# Designing an antibody Fv against ribosome hibernation promoting factor

The target is a ribosome hibernation promoting factor from Verrucomicrobiota, a member of a family that helps bacteria keep idle ribosomes dormant.

Target sequence: MNGQINITGINLELTEALKNYVNEKAAKLFEHNDRIIRANFDLEYIPTKAPEQSFVAKSTIEIAGPNIVLSVTSADLYKSIDELMDKLIRQIRRAHRLEKEKRNHPQDIDIGDDIPKTK

The binder is an antibody Fv, and its starting sequences are: VH: EVHLVESGGALVKPGGSLKLSCAASGFTFSRYSMSWVRQTPDKRLEWVATISHDGNRAYYPDSVKGQFTISRDNAKNTLYLQMSSLKSEDTAMYYCSILADDDDDYWGQGTSVTVSS VL: DVLMTQTPLSLPVSLGDQASISCKSSQSLLALNGNEYLEWYLQKPGQSPKLLVYKVSNRASGVPDRFSGSGSGTDFTLKISRVEAEDLGTYYCFQSLRIPLAFGGGTKLEIK

The site combines a patch of strands, including Ile10, Asp42 to Tyr45, Phe55, Val56 and Lys58, with Asn11 and the loop from Ile46 to Pro51. Binder residues are marked VH or VL, and unmarked residues belong to the target. Numbering runs sequentially along each chain rather than following an antibody scheme.

Every structure and outcome here comes from computation, and none from a laboratory measurement. Each round mutates the best design so far and is compared with it.

## Round 1: VL 33 and VL 101

Mutating VL asparagine 33 to tyrosine and VL leucine 101 to histidine gives a large predicted loss. Originally, VL Asn33 only grazes Glu44, Ile46 and Val56, and VL Leu101 grazes Pro47 and Thr48. The variant cannot be placed reliably on the target, so its contacts are unknown. The rings may crowd the interface, but neither can be blamed individually.

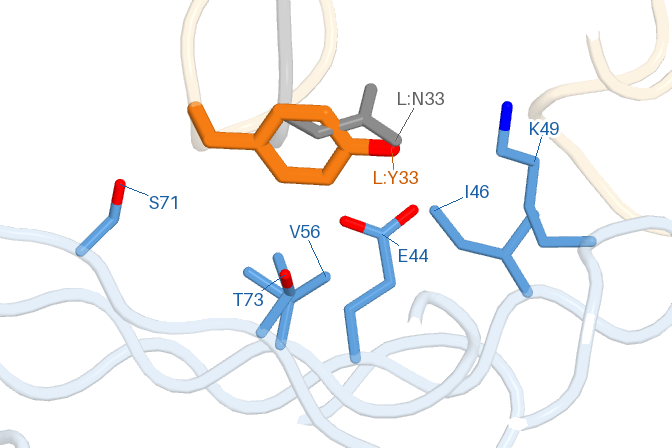
VL asparagine 33 to tyrosine near target Glu44, Ile46 and Val56, with the old side chain gray, the new one orange and target residues blue. The close-ups each come from a single predicted structure, whose polar contacts are dashed; the text follows the consensus of the predictions, so the two can differ.

## Round 2: VH 53 and VL 32

With VH histidine 53 to methionine and VL leucine 32 to lysine, predicted affinity decreases sharply. VH His53 had rested on Pro51. VL Leu32 had packed against Asp42, Leu43, Glu44, Val56 and Lys58, while its backbone hydrogen-bonded to Glu44. Again no trustworthy pose emerges. Putting a charge into that snug spot beside Lys58 may be costly, though losing the histidine ring could also matter.

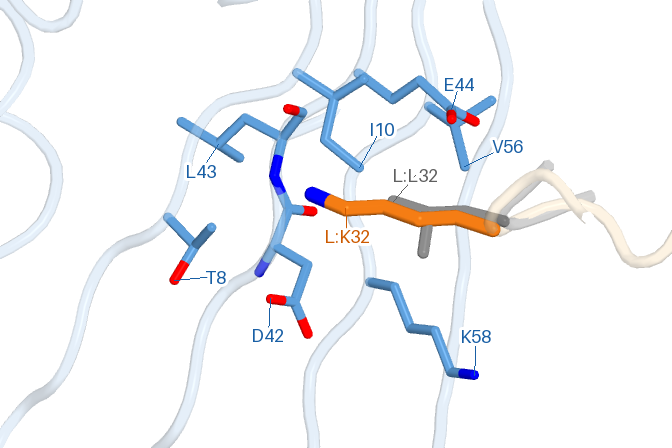
VL leucine 32 to lysine, overlaid on the earlier design's pose, among target Asp42, Glu44, Val56 and Lys58.

## Round 3: VL 37

Changing VL tyrosine 37 to glutamine increases predicted affinity greatly. The tyrosine lay against both Ile46 and Lys49, whereas the glutamine packs only against Ile46. Lys49 gives up a hydrogen bond to the backbone of VH Ala100 and forms a salt bridge with VH Asp101. Removing the ring plausibly frees the lysine to reach an acidic partner. This variant becomes the best design so far.

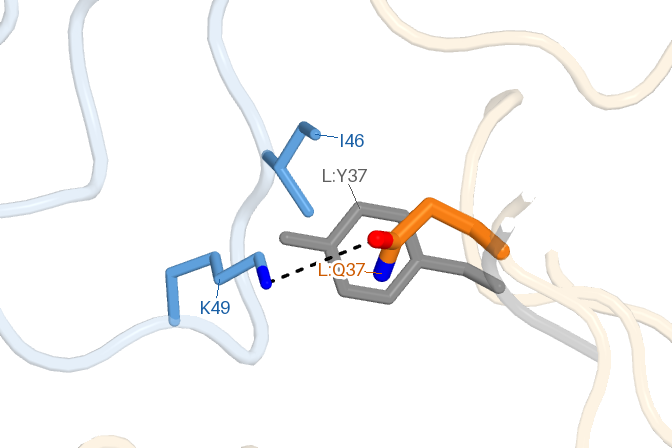
VL tyrosine 37 to glutamine beside target Ile46 and Lys49.

## Round 4: VH 99

The variant with VH leucine 99 to valine underperforms in silico. Leucine packs against Thr48, which the shorter valine hardly reaches. VH Ala100 picks up packing and a backbone hydrogen bond with Thr48, but the Lys49 salt bridge disappears, as does the packing of VL Gln37 and VL Leu97 on Ile46. The leucine may help seat the whole target loop, so it stays.

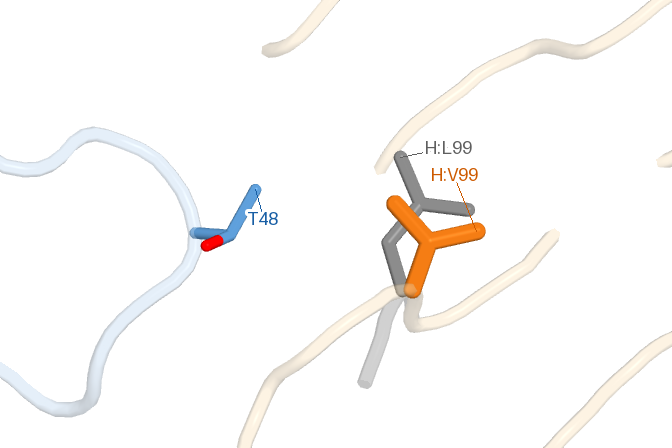
VH leucine 99 to valine next to target Thr48.

## Round 5: VL 99

Computed binding goes down steeply when VL isoleucine 99 is mutated to glutamate. The isoleucine packs against Asn11 and Pro47, and its backbone hydrogen-bonds to Asn11. With glutamate, the model finds no convincing pose. A likely reason is that a carboxylate is expensive to bury against proline, which offers it neither a positive charge nor a hydrogen-bond donor.

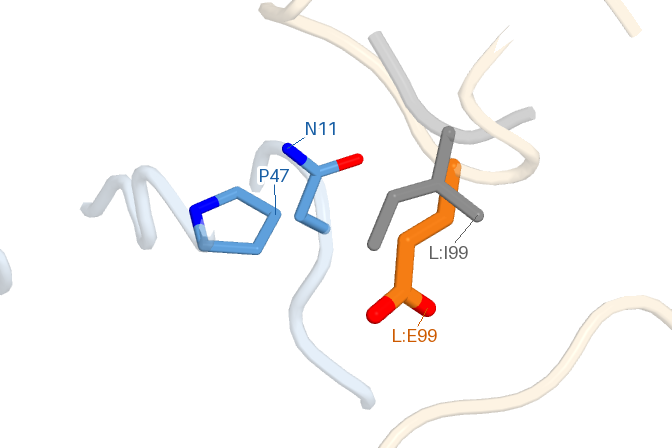
VL isoleucine 99 to glutamate by target Asn11 and Pro47.

## Round 6: VH 99 and VL 32

The pairing of VH leucine 99 to isoleucine with VL leucine 32 to aspartate scores far below the best design so far. VL Asp32 keeps the backbone bond to Glu44 but no longer packs on Asp42 or Leu43, and its charge sits close to the acidic Asp42 and Glu44.

VH Ile99, like valine, makes little contact with Thr48, and the same salt bridge and Ile46 packing vanish. New VH contacts with Pro47 and Thr48 do not compensate. Charge repulsion and poorer loop seating may both contribute.

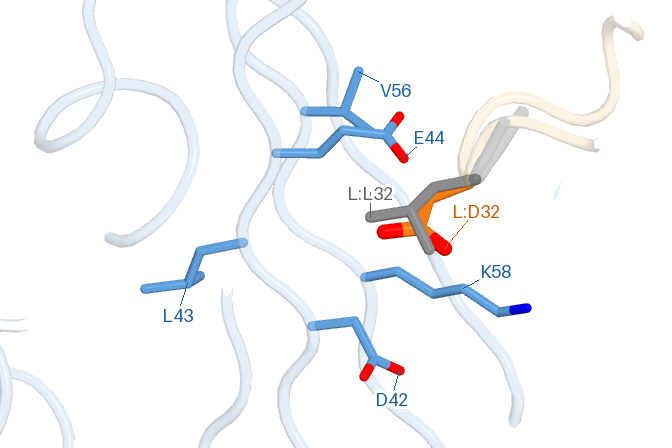
VL leucine 32 to aspartate among target Asp42, Leu43, Glu44, Val56 and Lys58.

## Round 7: VL 98

Mutating VL arginine 98 to tyrosine produces a predicted loss. The arginine only brushes Ile10 and Asn11, while the tyrosine packs against Ile10. VH Asp101 also gains packing on Ala50, and VL Leu101 on Pro47, but VL Gln37 comes away from Ile46. These mostly favorable-looking changes do not readily explain the result.

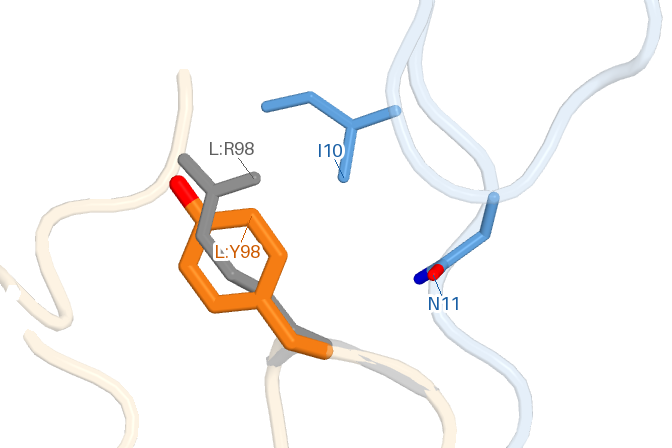
VL arginine 98 to tyrosine near target Ile10 and Asn11.

## Round 8: VL 31 and VL 98

When VL alanine 31 to serine accompanies VL arginine 98 to tyrosine, computed binding goes up. The alanine only skimmed Glu44 and Ile46, but the serine hydrogen-bonds to Glu44. VL Leu97 gains packing on Glu44 too. As before, VL Tyr98 rests on Ile10 and VL Gln37 leaves Ile46.

Only the serine distinguishes this variant from that of round 7, so it accounts for the turnaround, probably by giving the glutamate a hydroxyl partner. Whether the tyrosine helps alongside it is untested. Both mutations are carried forward.

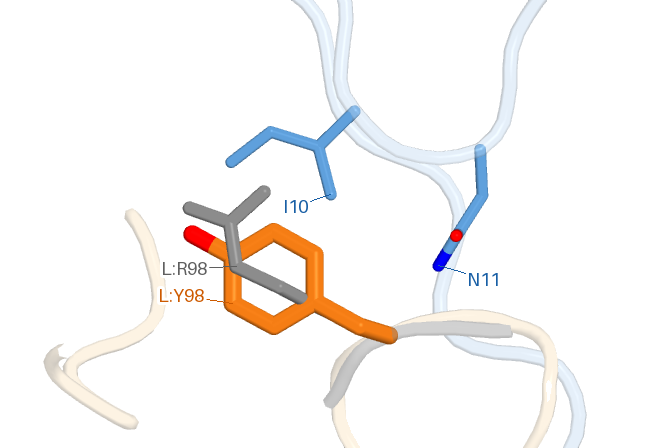
VL arginine 98 to tyrosine in the double mutant, with target Ile10 and Asn11.

## Round 9: VH 101 and VL 32

Combining VH aspartate 101 to asparagine with VL leucine 32 to tyrosine outperforms the best design so far in silico. VL Tyr32 keeps all of the leucine's contacts, adds packing on Ile10 and hydrogen-bonds to Thr8. A large, uncharged ring with a polar tip seems well suited to this mixed strand surface.

VH Asn101 gives up the salt bridge but still packs on Lys49 and hydrogen-bonds to the Ala50 backbone. In this design, VH Asp102 pairs with Lys49. VH Thr50 also gains packing on Pro47, and VL Asn33 on Val56. The two mutations cannot be credited separately, and both are kept.

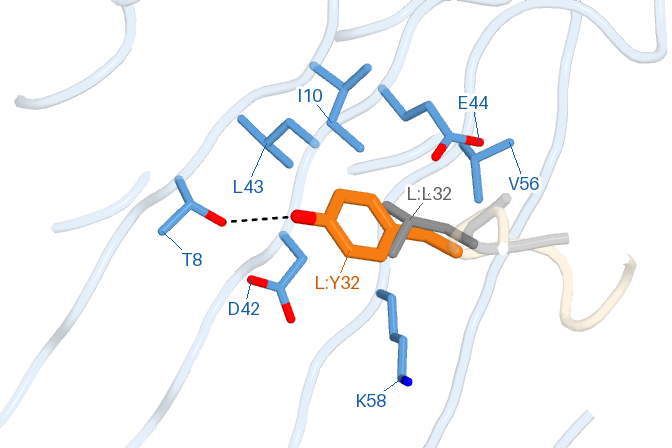
VL leucine 32 to tyrosine amid target Thr8, Ile10, Asp42, Glu44, Val56 and Lys58.

## Round 10: VH 33 and VH 99

Predicted affinity decreases with VH serine 33 to threonine plus VH leucine 99 to alanine. The serine hydrogen-bonds to the Pro47 backbone and packs on Thr48. Threonine loses both contacts and bonds to the Lys49 backbone instead, perhaps because its extra methyl group shifts the fit. VH 99 has only marginal contact with Thr48 before and after, so the alanine's share is unclear.

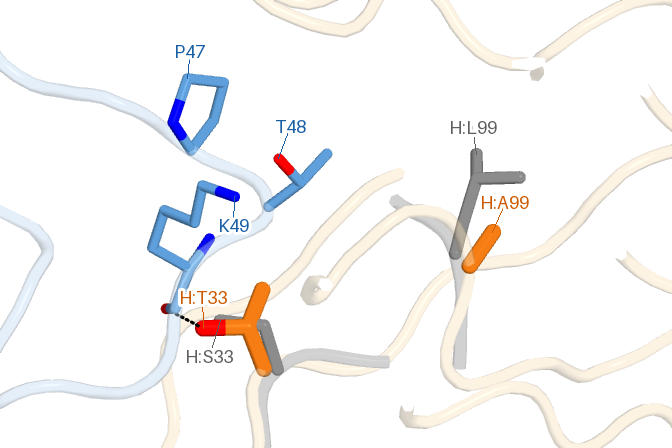
VH serine 33 to threonine and VH leucine 99 to alanine, along target Pro47, Thr48 and Lys49.

## Round 11: VH 35 and VL 97

A large predicted loss follows VH serine 35 to tyrosine together with VL leucine 97 to tyrosine. VH Ser35 lay at the edge of contact with Thr48, while VL Leu97 packed on Glu44 and hydrogen-bonded to Asn11 through its backbone. The variant has no dependable pose, and either ring, or both, may be too bulky.

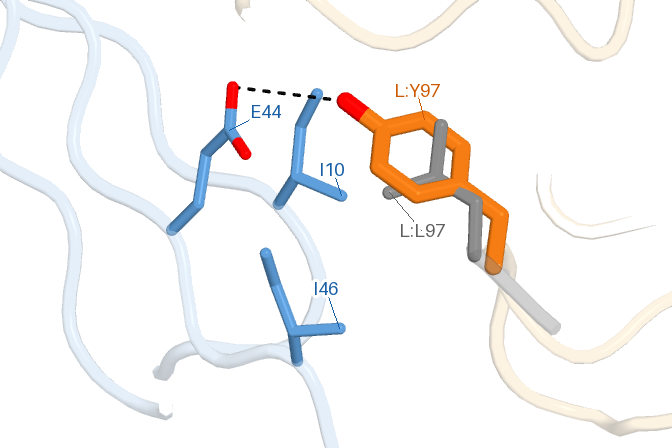
VL leucine 97 to tyrosine near target Ile10, Glu44 and Ile46.

## Round 12: VH 59

Mutating VH tyrosine 59 to serine leaves computed binding about level. The ring packs against Tyr45 and Pro47, whereas serine merely brushes Pro47. That packing apparently adds little, a reminder that a visible contact need not be an important one. The tyrosine is retained.

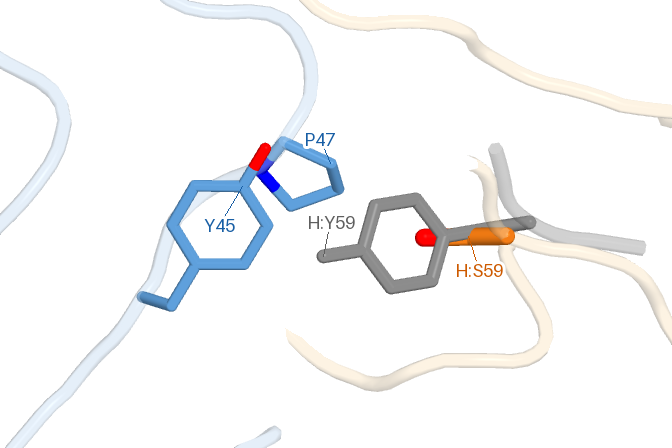
VH tyrosine 59 to serine beside target Tyr45 and Pro47.

## Round 13: VL 96 and VL 101

The variant carrying VL serine 96 to threonine and VL leucine 101 to isoleucine scores below the best design so far. Both positions stay in faint contact with Thr48. VL 96 also continues to graze Ile46 and now just reaches Pro47. Such small differences offer no clear explanation.

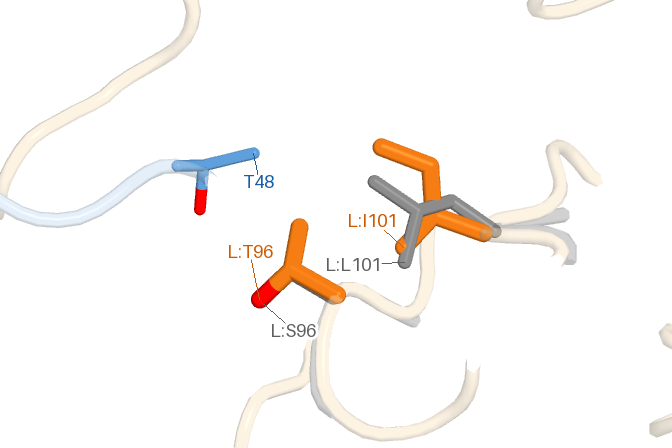
VL serine 96 to threonine and VL leucine 101 to isoleucine near target Thr48.

## Round 14: VH 31 and VH 57

Predicted affinity is essentially unchanged by VH arginine 31 to leucine with VH arginine 57 to lysine. Either residue at VH 31 only skims Ala50 and Pro51. VH Lys57 keeps the arginine's packing on Tyr45 but loses Phe55. This edge of the interface seems tolerant, and neither mutation is adopted.

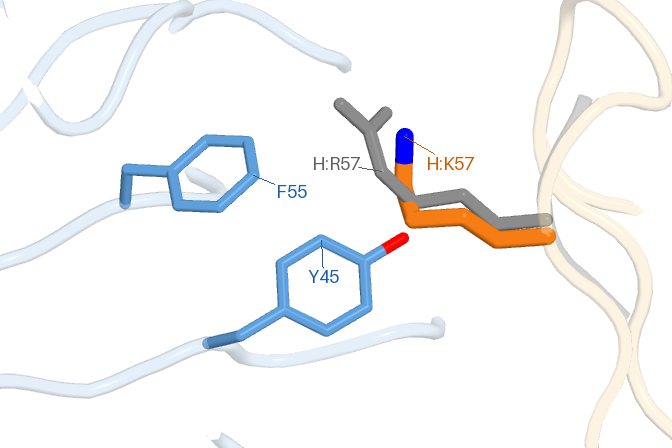
VH arginine 57 to lysine by target Tyr45 and Phe55.

## The resulting design

The overall best is the design from round 9, which scores far above the start and has a confidently predicted interface. Its new residues are VH Asn101 and VL Ser31, Tyr32, Gln37 and Tyr98.

Final sequences: VH: EVHLVESGGALVKPGGSLKLSCAASGFTFSRYSMSWVRQTPDKRLEWVATISHDGNRAYYPDSVKGQFTISRDNAKNTLYLQMSSLKSEDTAMYYCSILANDDDDYWGQGTSVTVSS VL: DVLMTQTPLSLPVSLGDQASISCKSSQSLLSYNGNEQLEWYLQKPGQSPKLLVYKVSNRASGVPDRFSGSGSGTDFTLKISRVEAEDLGTYYCFQSLYIPLAFGGGTKLEIK

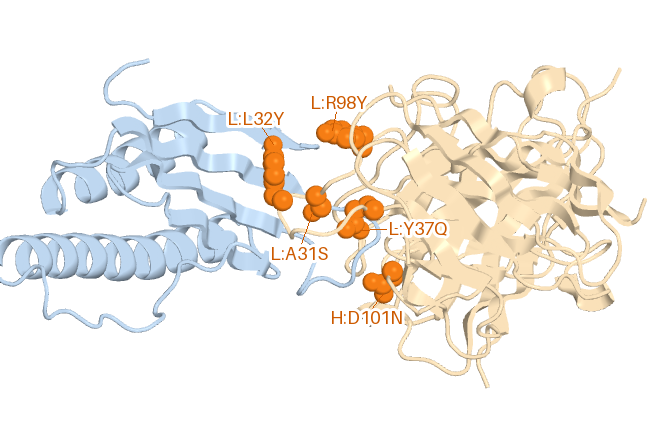
The whole final complex, with the target pale blue, the binder pale orange and the side chains that differ from the start as orange spheres.

## What this target wants from a binder

On the strands, the predictions favor a large, uncharged side chain at VL 32, with tyrosine reaching from Thr8 to Lys58, and a small hydrogen-bond donor at VL 31 for Glu44. They favor hydrophobic isoleucine at VL 99 against Pro47, with the backbone of VL 97 and VL 99 bonding to Asn11.

Along the target loop, the preferred arrangement gives Lys49 room and polar partners: glutamine at VL 37, which hydrogen-bonds to it in the final model, and a nearby VH aspartate. Serine at VH 33 and leucine at VH 99 are worth keeping around Thr48, while VH 31, VH 57 and VH 59 appear more forgiving.

The predictions argue against glutamate at VL 99 and valine at VH 99. Less certainly, because these changes came in pairs, they also discourage either charge at VL 32, new rings at VH 35, VL 33, VL 97 or VL 101, and extra side-chain branching near Thr48.